The surface that this nanobody covered was a mostly helical patch on a DUF3574 domain-containing protein from Fictibacillus macauensis ZFHKF-1. Valine and leucine side chains lay there among charged and polar ones. Every structure and every outcome described here was a computer prediction, with nothing measured.

Target sequence: MGQFKTGVTQGFNFTTGTNYRITVGINDGDTNCQPIPTAQALAYIERVCSVTFPNGYTVLESVTGYTDRRTGRPYVQTSFVIIVLNTTEAEVLECVSLYSQRFNQRILVERTRVDYTYYK

Starting nanobody: QVQLVESGGGLVQPRGSLRLSCAASGFTSDDYRISWYRQAPGKEREMVSTIFAFTNYTNYSDSVKGRFTISRDNAKNTVYLHMNSLKPEDTAVYYCNARAAGRSPWGQGTQVTVSS

Computed backbone of the complex, before any changes:
């Protein structure tokens, strides 16, 4: 049975925007140990996100491998990836400043231009 | 319902001081942040300062850093903007804005005029 293509194709109607991806490891940057229980760390991350990003955010729990530059020793830590669309660089800076202070860690921030849409 | 009421604006001479207040009501927890913004005639609204209710983080725009101080009184649910060394370019309507779990209400604004 052959398939027919109609003269009408439904597609996505994309909007161009800026996506921020923030990766927060919860090991202490000096000791390479996790001083804050994972549940408490997540609660703090969500608390800051909920008041910083009113248009929404996504938080993913993840694992980050790294090497201590001083000793050459490998470590694995729990980390959180925060994905935010429709925000400002100033708001992202506020958020990551709080996480850097709370977790004593360097915070990875990635900025990408994306086409996005909400499918109903 | 979260509501914000600004007060403390007025006419002041250059190098003078004012204290603005933002009285907040309707919060069920300390999961919020308060920001002061200002808008001068013909200009876009700009951030002035931000304070979080549940941590000690504060932030200031470069144009006010060292002259303005933001603080809070948790017992009164009120945020203050202490404005010192005022300049004519600080003339604007000052607004407070709260952000809490999916809500971002604004106050009505209070006029600050620094005479030239």
């Amino acid at each position: 049975m052959g398939q027919f293509k109609t003269g009408v194709t439904q597609g996505f109607n994309f909007t161009t925007g800026t996506n921020y991806r923030i990766t927060v490891g919860i090991n202490d940057g000096d000791t390479n140990c996790q001083p804050i229980p994972t549940a408490q760390a997540l609660a703090y991350i969500e608390r800051v996100c909920s008041v910083t990003f009113p248009n929404g955010y996504t938080v993913l729990e993840s694992v980050t491998g790294y090497t201590d530059r001083r000793t050459g020793r490998p470590y694995v830590q729990t980390s959180f990836v925060i994905i935010v669309l429709n925000t400002t660089e100033a708001e992202v800076l506020e958020c990551v400043s709080l996480y850097s202070q709370r977790f004593n860690q360097r915070i990875l921030v990635e900025r990408t231009r994306v086409d996005y849409t909400y499918y109903k | 319902q979260v509501q914000l009421v600004e007060s403390g604006g007025g006419l002041v001479q250059p190098r003078g001081s004012l204290r603005l207040s933002c009285a907040a009501s309707g919060f069920t927890s300390d999961d919020y942040r308060i920001s002061w913004y200002r808008q001068a005639p013909g200009k876009e609204r700009e951030m002035v300062s931000t304070i979080f209710a549940f941590t000690n983080y504060t932030n200031y725009s470069d144009s006010v850093k060292g002259r303005f101080t933001i603080s809070r009184d948790n017992a009164k649910n009120t945020v203050y903007l202490h404005m010192n060394s005022l300049k004519p370019e600080d003339t604007a309507v000052y607004y407070c804005n709260a952000r809490a779990a999916g809500r971002s209400p604004w106050g009505q604004g209070t006029q600050v005029t620094v005479s030239s």

Residues were numbered sequentially along each chain, without an antibody numbering scheme. At the start, the binder's Phe52, Phe54, Thr55 and Tyr57, all in CDR2, covered a hydrophobic patch formed by the target's Val48, Val51 and Leu98. Around it, the binder's Asp30 and Asp31 paired with the target's Arg47, Arg33 with Glu94, and Arg99 with Glu91. In each trial a script mutated the running best, initially this design.

## Trial 1

Asp31→Asn in CDR1, with Arg99→Tyr and Ala100→Arg in CDR3, scored below the starting design. The variant could not be placed reliably on the target. It gave up the charges that paired with the target's Arg47 and Glu91, a plausible cost, and put a long side chain where alanine had only grazed Ser50 and Val51.

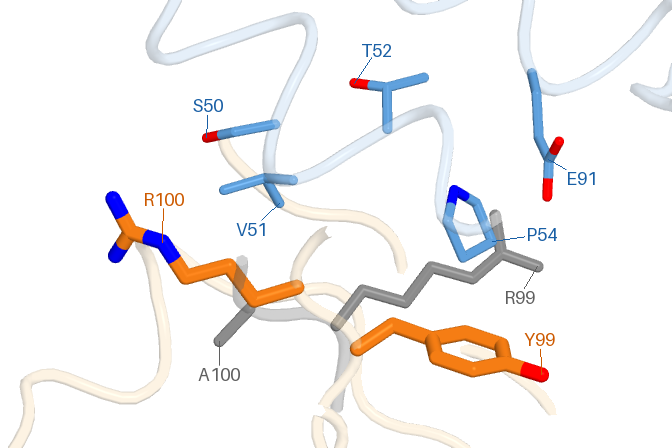
Arg99→Tyr and Ala100→Arg near the target's Ser50, Val51 and Glu91, with old side chains gray, new ones orange and target residues blue. Only one of the repeated predictions is pictured each time, with dashes for its possible hydrogen bonds; only those that persist from model to model count as bonds in the text.

## Trial 2

Tyr57→Leu in CDR2 and Ala100→Leu in CDR3 together scored below the running best. The tyrosine had rested against the target's Glu94, Ser97 and Leu98. Leucine is hydrophobic but lacks that broad, flat ring, which may be why no dependable binding position emerged.

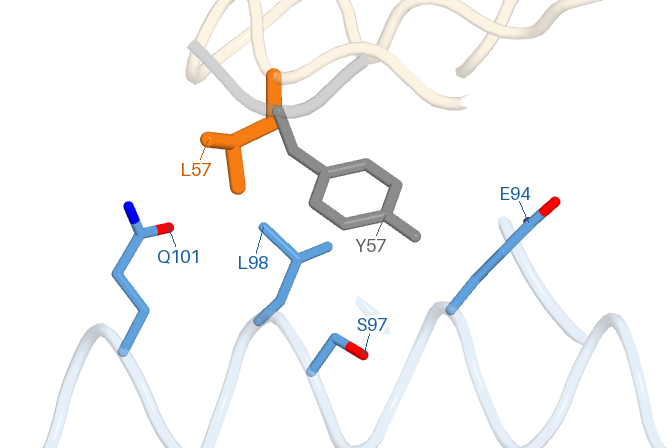
Tyr57→Leu, overlaid on the earlier pose, beside the target's Glu94, Ser97 and Leu98.

## Trial 3

Two CDR2 mutations, Thr55→Arg and Tyr57→His, scored below the running best. Both original residues had leaned on the target's Leu98, and a charged chain and a smaller, polar ring probably suited it less well. The modelled complex was too uncertain to confirm this.

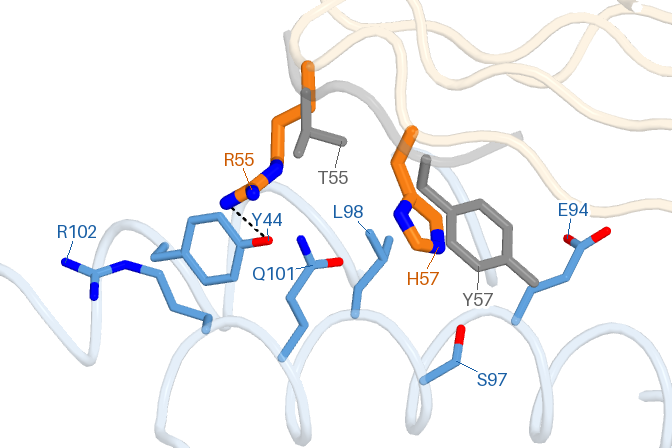
Tyr57→His and Thr55→Arg near the target's Tyr44, Leu98 and Gln101.

## Trial 4

With Phe54→Val and Tyr57→Leu in CDR2, the design scored below the running best. Its placement was unresolved. Phe54 had covered the target's Arg47, Val48 and Val51, so two interface rings shrank at once, presumably leaving less surface to bury.

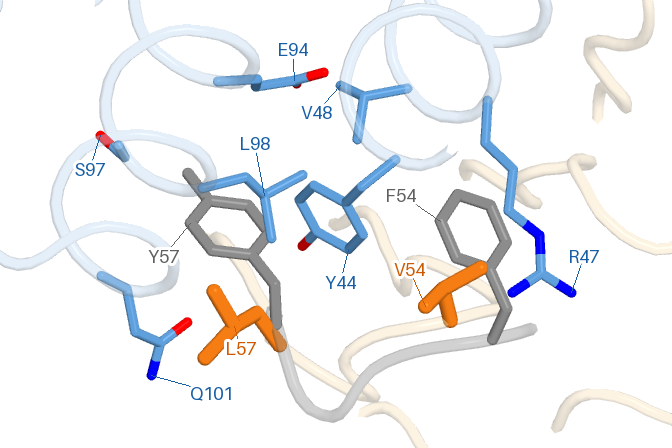
Phe54→Val and Tyr57→Leu, overlaid on the earlier pose, near the target's Arg47, Val48 and Leu98.

## Trial 5

Arg33→Met in CDR1 plus Asn59→Lys in CDR2 scored below the running best. No trustworthy arrangement was found. Methionine could in principle keep arginine's contact with the target's Val51, but not its salt bridge to Glu94. Placing lysine near that glutamate apparently did not compensate.

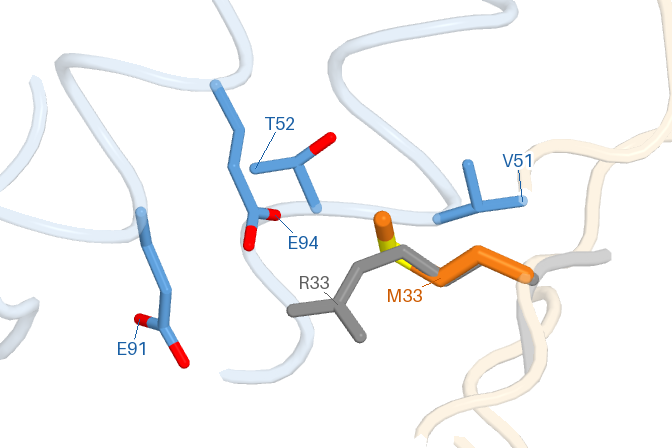
Arg33→Met, overlaid on the earlier pose, near the target's Val51, Glu91 and Glu94.

## Trial 6

The pairing of Tyr57→Gln in CDR2 with Ala101→Asn in CDR3 scored below the running best, and its docking was uncertain. Ala101 had only brushed the target's Ser50, so losing the ring against Ser97 and Leu98 seemed the likelier cause.

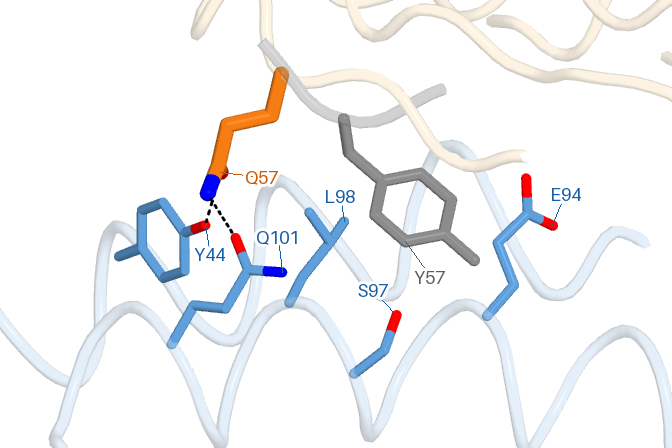
Tyr57→Gln beside the target's Glu94, Ser97 and Leu98.

## Trial 7

Tyr32→Leu in CDR1 and Phe52→Lys in CDR2 scored below the running best. Tyr32 had hardly reached the target, whereas Phe52 had sat on its Val51 and Leu98. Burying a charge there would be costly, which might explain why the model found no convincing fit.

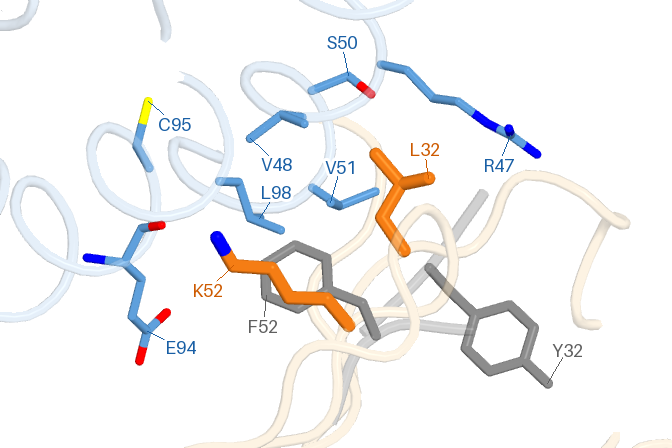
Phe52→Lys and Tyr32→Leu, overlaid on the earlier pose, near the target's Val51 and Leu98.

## Trial 8

Asn59→Arg in CDR2, with Ala100→Thr and Ala101→Pro in CDR3, scored above the running best. Where asparagine had scarcely met the target's Glu94, arginine lay against it and formed a salt bridge. Proline made fuller contact with Ser50 and may have stiffened the loop, while Thr100 stayed peripheral. All three were carried forward, their separate contributions unknown.

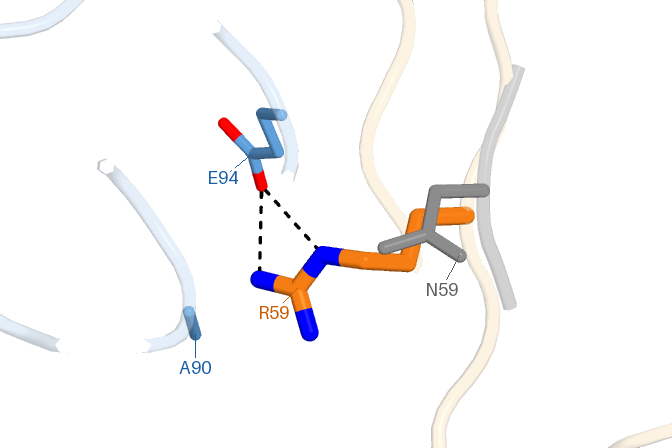
Asn59→Arg beside the target's Ala90 and Glu94.

## Trial 9

Arg33→Trp in CDR1 and Phe54→Tyr in CDR2 scored far below the new running best. The variant had no reliable placement. Tryptophan removed the charge facing the target's Glu94, and tyrosine added a hydroxyl to the ring covering Val48 and Val51. Either could have hurt.

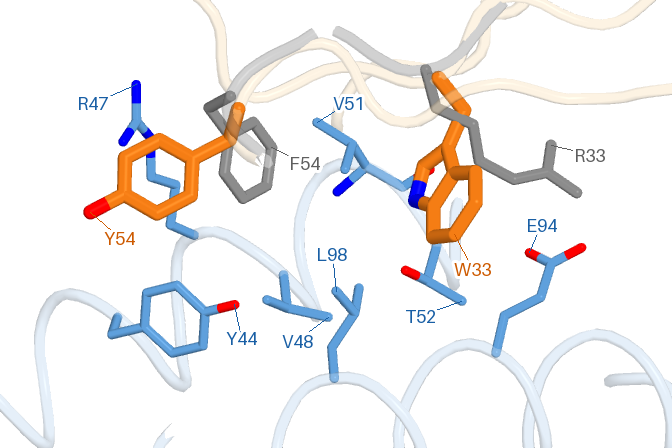
Arg33→Trp and Phe54→Tyr, overlaid on the earlier pose, near the target's Val48, Val51 and Glu94.

## Trial 10

Phe52→Trp in CDR2 and Thr100→Val in CDR3 scored above the running best, and both were kept. Tryptophan retained the target's Val51 and Leu98, extended to Val48 and Glu94, and hydrogen-bonded to the latter. Its large ring, with an NH donor, seemed to suit a hydrophobic patch edged by an acid. Val100 remained marginal.

Nearby, the binder's Arg33 gained a salt bridge to Glu91, while Phe54, Thr55 and Arg59 lost their close packing against Val51, Leu98 and Glu94, respectively.

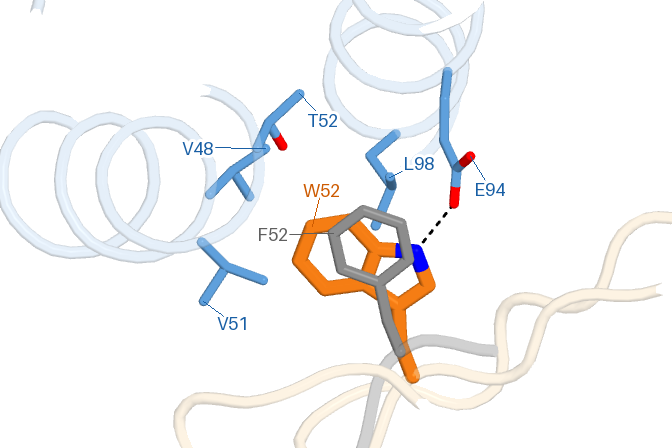
Phe52→Trp among the target's Val48, Val51, Glu94 and Leu98.

## Trial 11

Tyr32→Trp in CDR1, with Thr55→Tyr and Arg59→Gln in CDR2, scored far below the running best. Glutamine could not keep the salt bridge to the target's Glu94, and bulkier rings replaced residues that had only skimmed Val51, Tyr44 and Leu98. Without a credible model of the complex, lost charge and crowding could not be told apart.

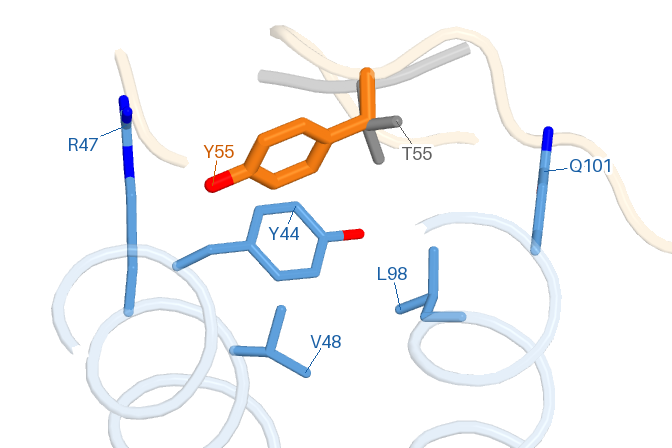
Thr55→Tyr near the target's Tyr44, Leu98 and Gln101.

## Trial 12

Combining Thr50→Gln and Tyr57→Asp in CDR2 with Gly102→Val in CDR3 gave a design that scored far below the running best. Its position was undetermined. The binder's Thr50 and Gly102 had made only glancing contact, but aspartate replaced the ring on the target's Leu98 and may have been repelled by Glu94.

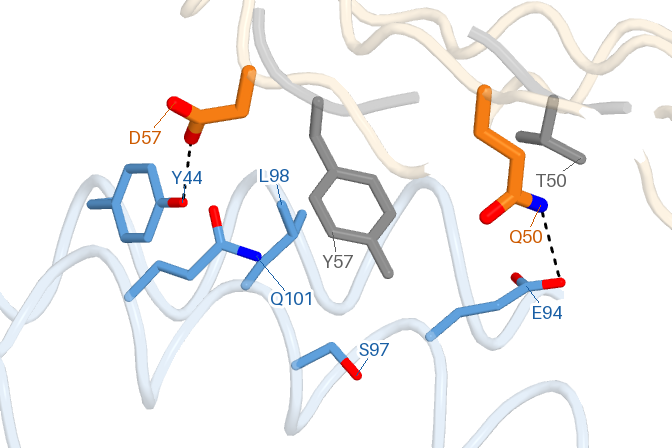
Tyr57→Asp and Thr50→Gln near the target's Glu94, Ser97 and Leu98.

## Trial 13

Trp52→Tyr in CDR2 and Pro101→Lys in CDR3 scored far below the running best. Tyrosine hydrogen-bonded to the target's Thr52 as well as Glu94 and still covered Val51 and Leu98, but lost Val48. Lysine only grazed Ser50, where proline had nestled. The extra hydrogen bond apparently did not make up for looser packing.

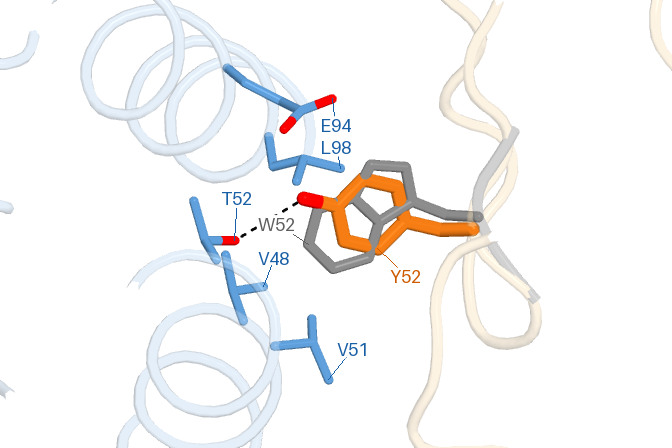
Trp52→Tyr among the target's Val48, Val51, Thr52, Glu94 and Leu98.

## Trial 14

Arg33→Asn in CDR1 together with Arg99→Phe in CDR3 scored far below the running best, leaving the binding geometry unclear. Between them, these arginines had supplied salt bridges to the target's Glu91 and Glu94 and a hydrogen bond to Thr52's backbone. Neutral replacements probably left that acidic edge short of partners.

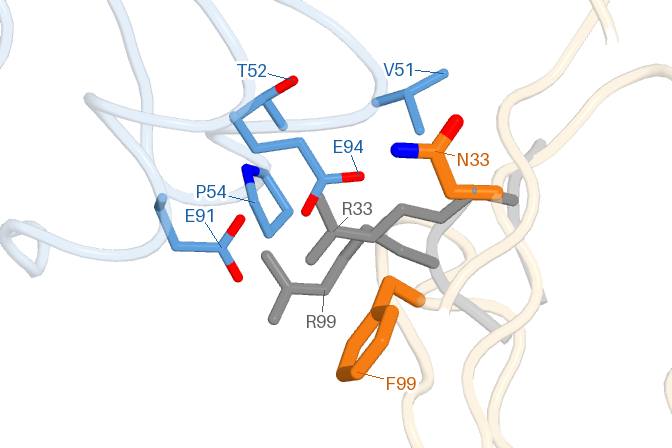
Arg99→Phe and Arg33→Asn, overlaid on the earlier pose, near the target's Thr52, Glu91 and Glu94.

## Trial 15

With Asp31→Asn in CDR1 and Phe54→Leu in CDR2, the nanobody scored far below the running best. Asparagine traded the salt bridge to the target's Arg47 for packing against it and hydrogen bonds to its backbone and to Ser50. Leucine kept Tyr44 and Arg47 but lost Val48, while the binder's Pro101 gained Val51. The new contacts seemed worth less than the lost charge pair and ring.

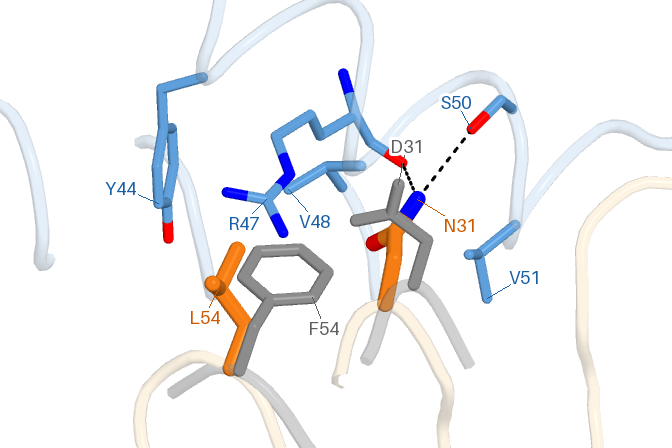
Phe54→Leu and Asp31→Asn near the target's Tyr44, Arg47, Val48 and Ser50.

## Trial 16

Trp52→Phe in CDR2, with Val100→Ala and Arg103→Ala in CDR3, scored below the running best. Phenylalanine lost the target's Val48 and the hydrogen bond to Glu94. The binder's Phe54 shifted from Tyr44 back to Val51, and Thr55 regained Leu98. The alanines surrendered only faint contacts with Pro54, so the smaller ring was the likelier cause.

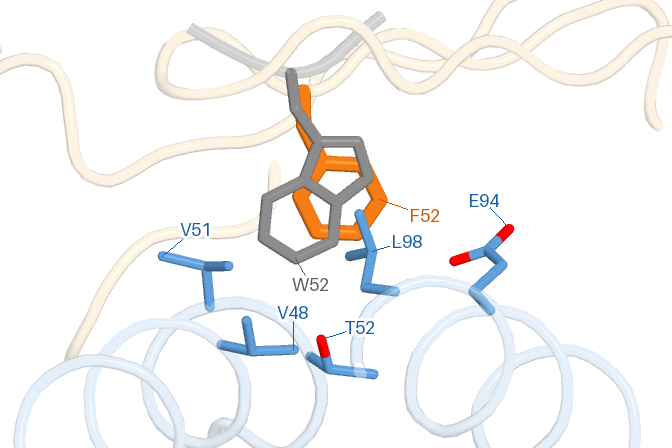
Trp52→Phe among the target's Val48, Val51, Glu94 and Leu98.

## Trial 17

Arg99→Lys and Val100→Thr, both in CDR3, scored above the running best and were retained. Lysine kept the salt bridge to the target's Glu91 and the contacts with Val51 and Pro54. It lost the hydrogen bond to Thr52's backbone but now lay against both Thr52 and Glu91, perhaps a snugger fit for the same charge. Thr100 stayed at the rim, while the binder's Pro101 gained Val51 and Tyr57 drew away from Glu94.

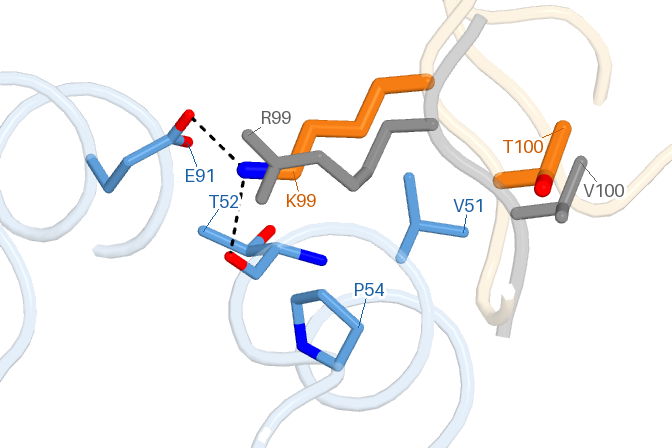
Arg99→Lys and Val100→Thr near the target's Val51, Thr52, Pro54 and Glu91.

## The resulting design

The design from trial 17 was the overall best. It carried Phe52→Trp, Asn59→Arg, Arg99→Lys, Ala100→Thr and Ala101→Pro, and scored far above the start, with moderate confidence in its predicted interface.

Final sequence: QVQLVESGGGLVQPRGSLRLSCAASGFTSDDYRISWYRQAPGKEREMVSTIWAFTNYTRYSDSVKGRFTISRDNAKNTVYLHMNSLKPEDTAVYYCNAKTPGRSPWGQGTQVTVSS

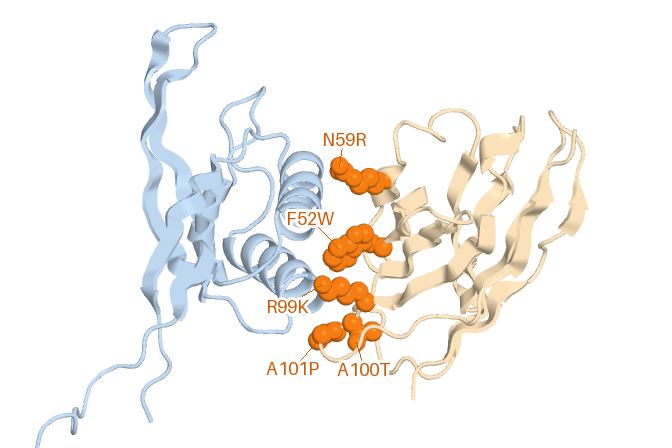
The whole final complex, with the target pale blue, the binder pale orange and side chains that differ from the start as orange spheres.

## What the predictions favored

Since mutations always came in groups, these preferences were inferences. At the center, the predictions favored three aromatic binder residues: Trp52 over the target's Val48, Val51 and Leu98, with a hydrogen bond to Glu94; Phe54 against Tyr44, Arg47 and Val48; and Tyr57 against Ser97, Leu98 and Gln101.

Around them, they favored complementary charges, with the binder's Asp30 and Asp31 facing Arg47, and Arg33 and Lys99 facing Glu91. Arg59 arrived in an improved design, although its salt bridge to Glu94 was not among the final contacts. Compact residues served the rim, where the binder's Thr55 hydrogen-bonded to Tyr44 and Pro101 rested on Ser50 and Val51. The backbone of its Asn56 also hydrogen-bonded to Gln101.

The changes to avoid, by these predictions, were shrinking the central rings, putting charges on the hydrophobic patch, enlarging binder residue 55, and neutralizing binder residues 31, 33 or 99. Extra hydrogen bonds did not rescue designs that gave up packing or a salt bridge.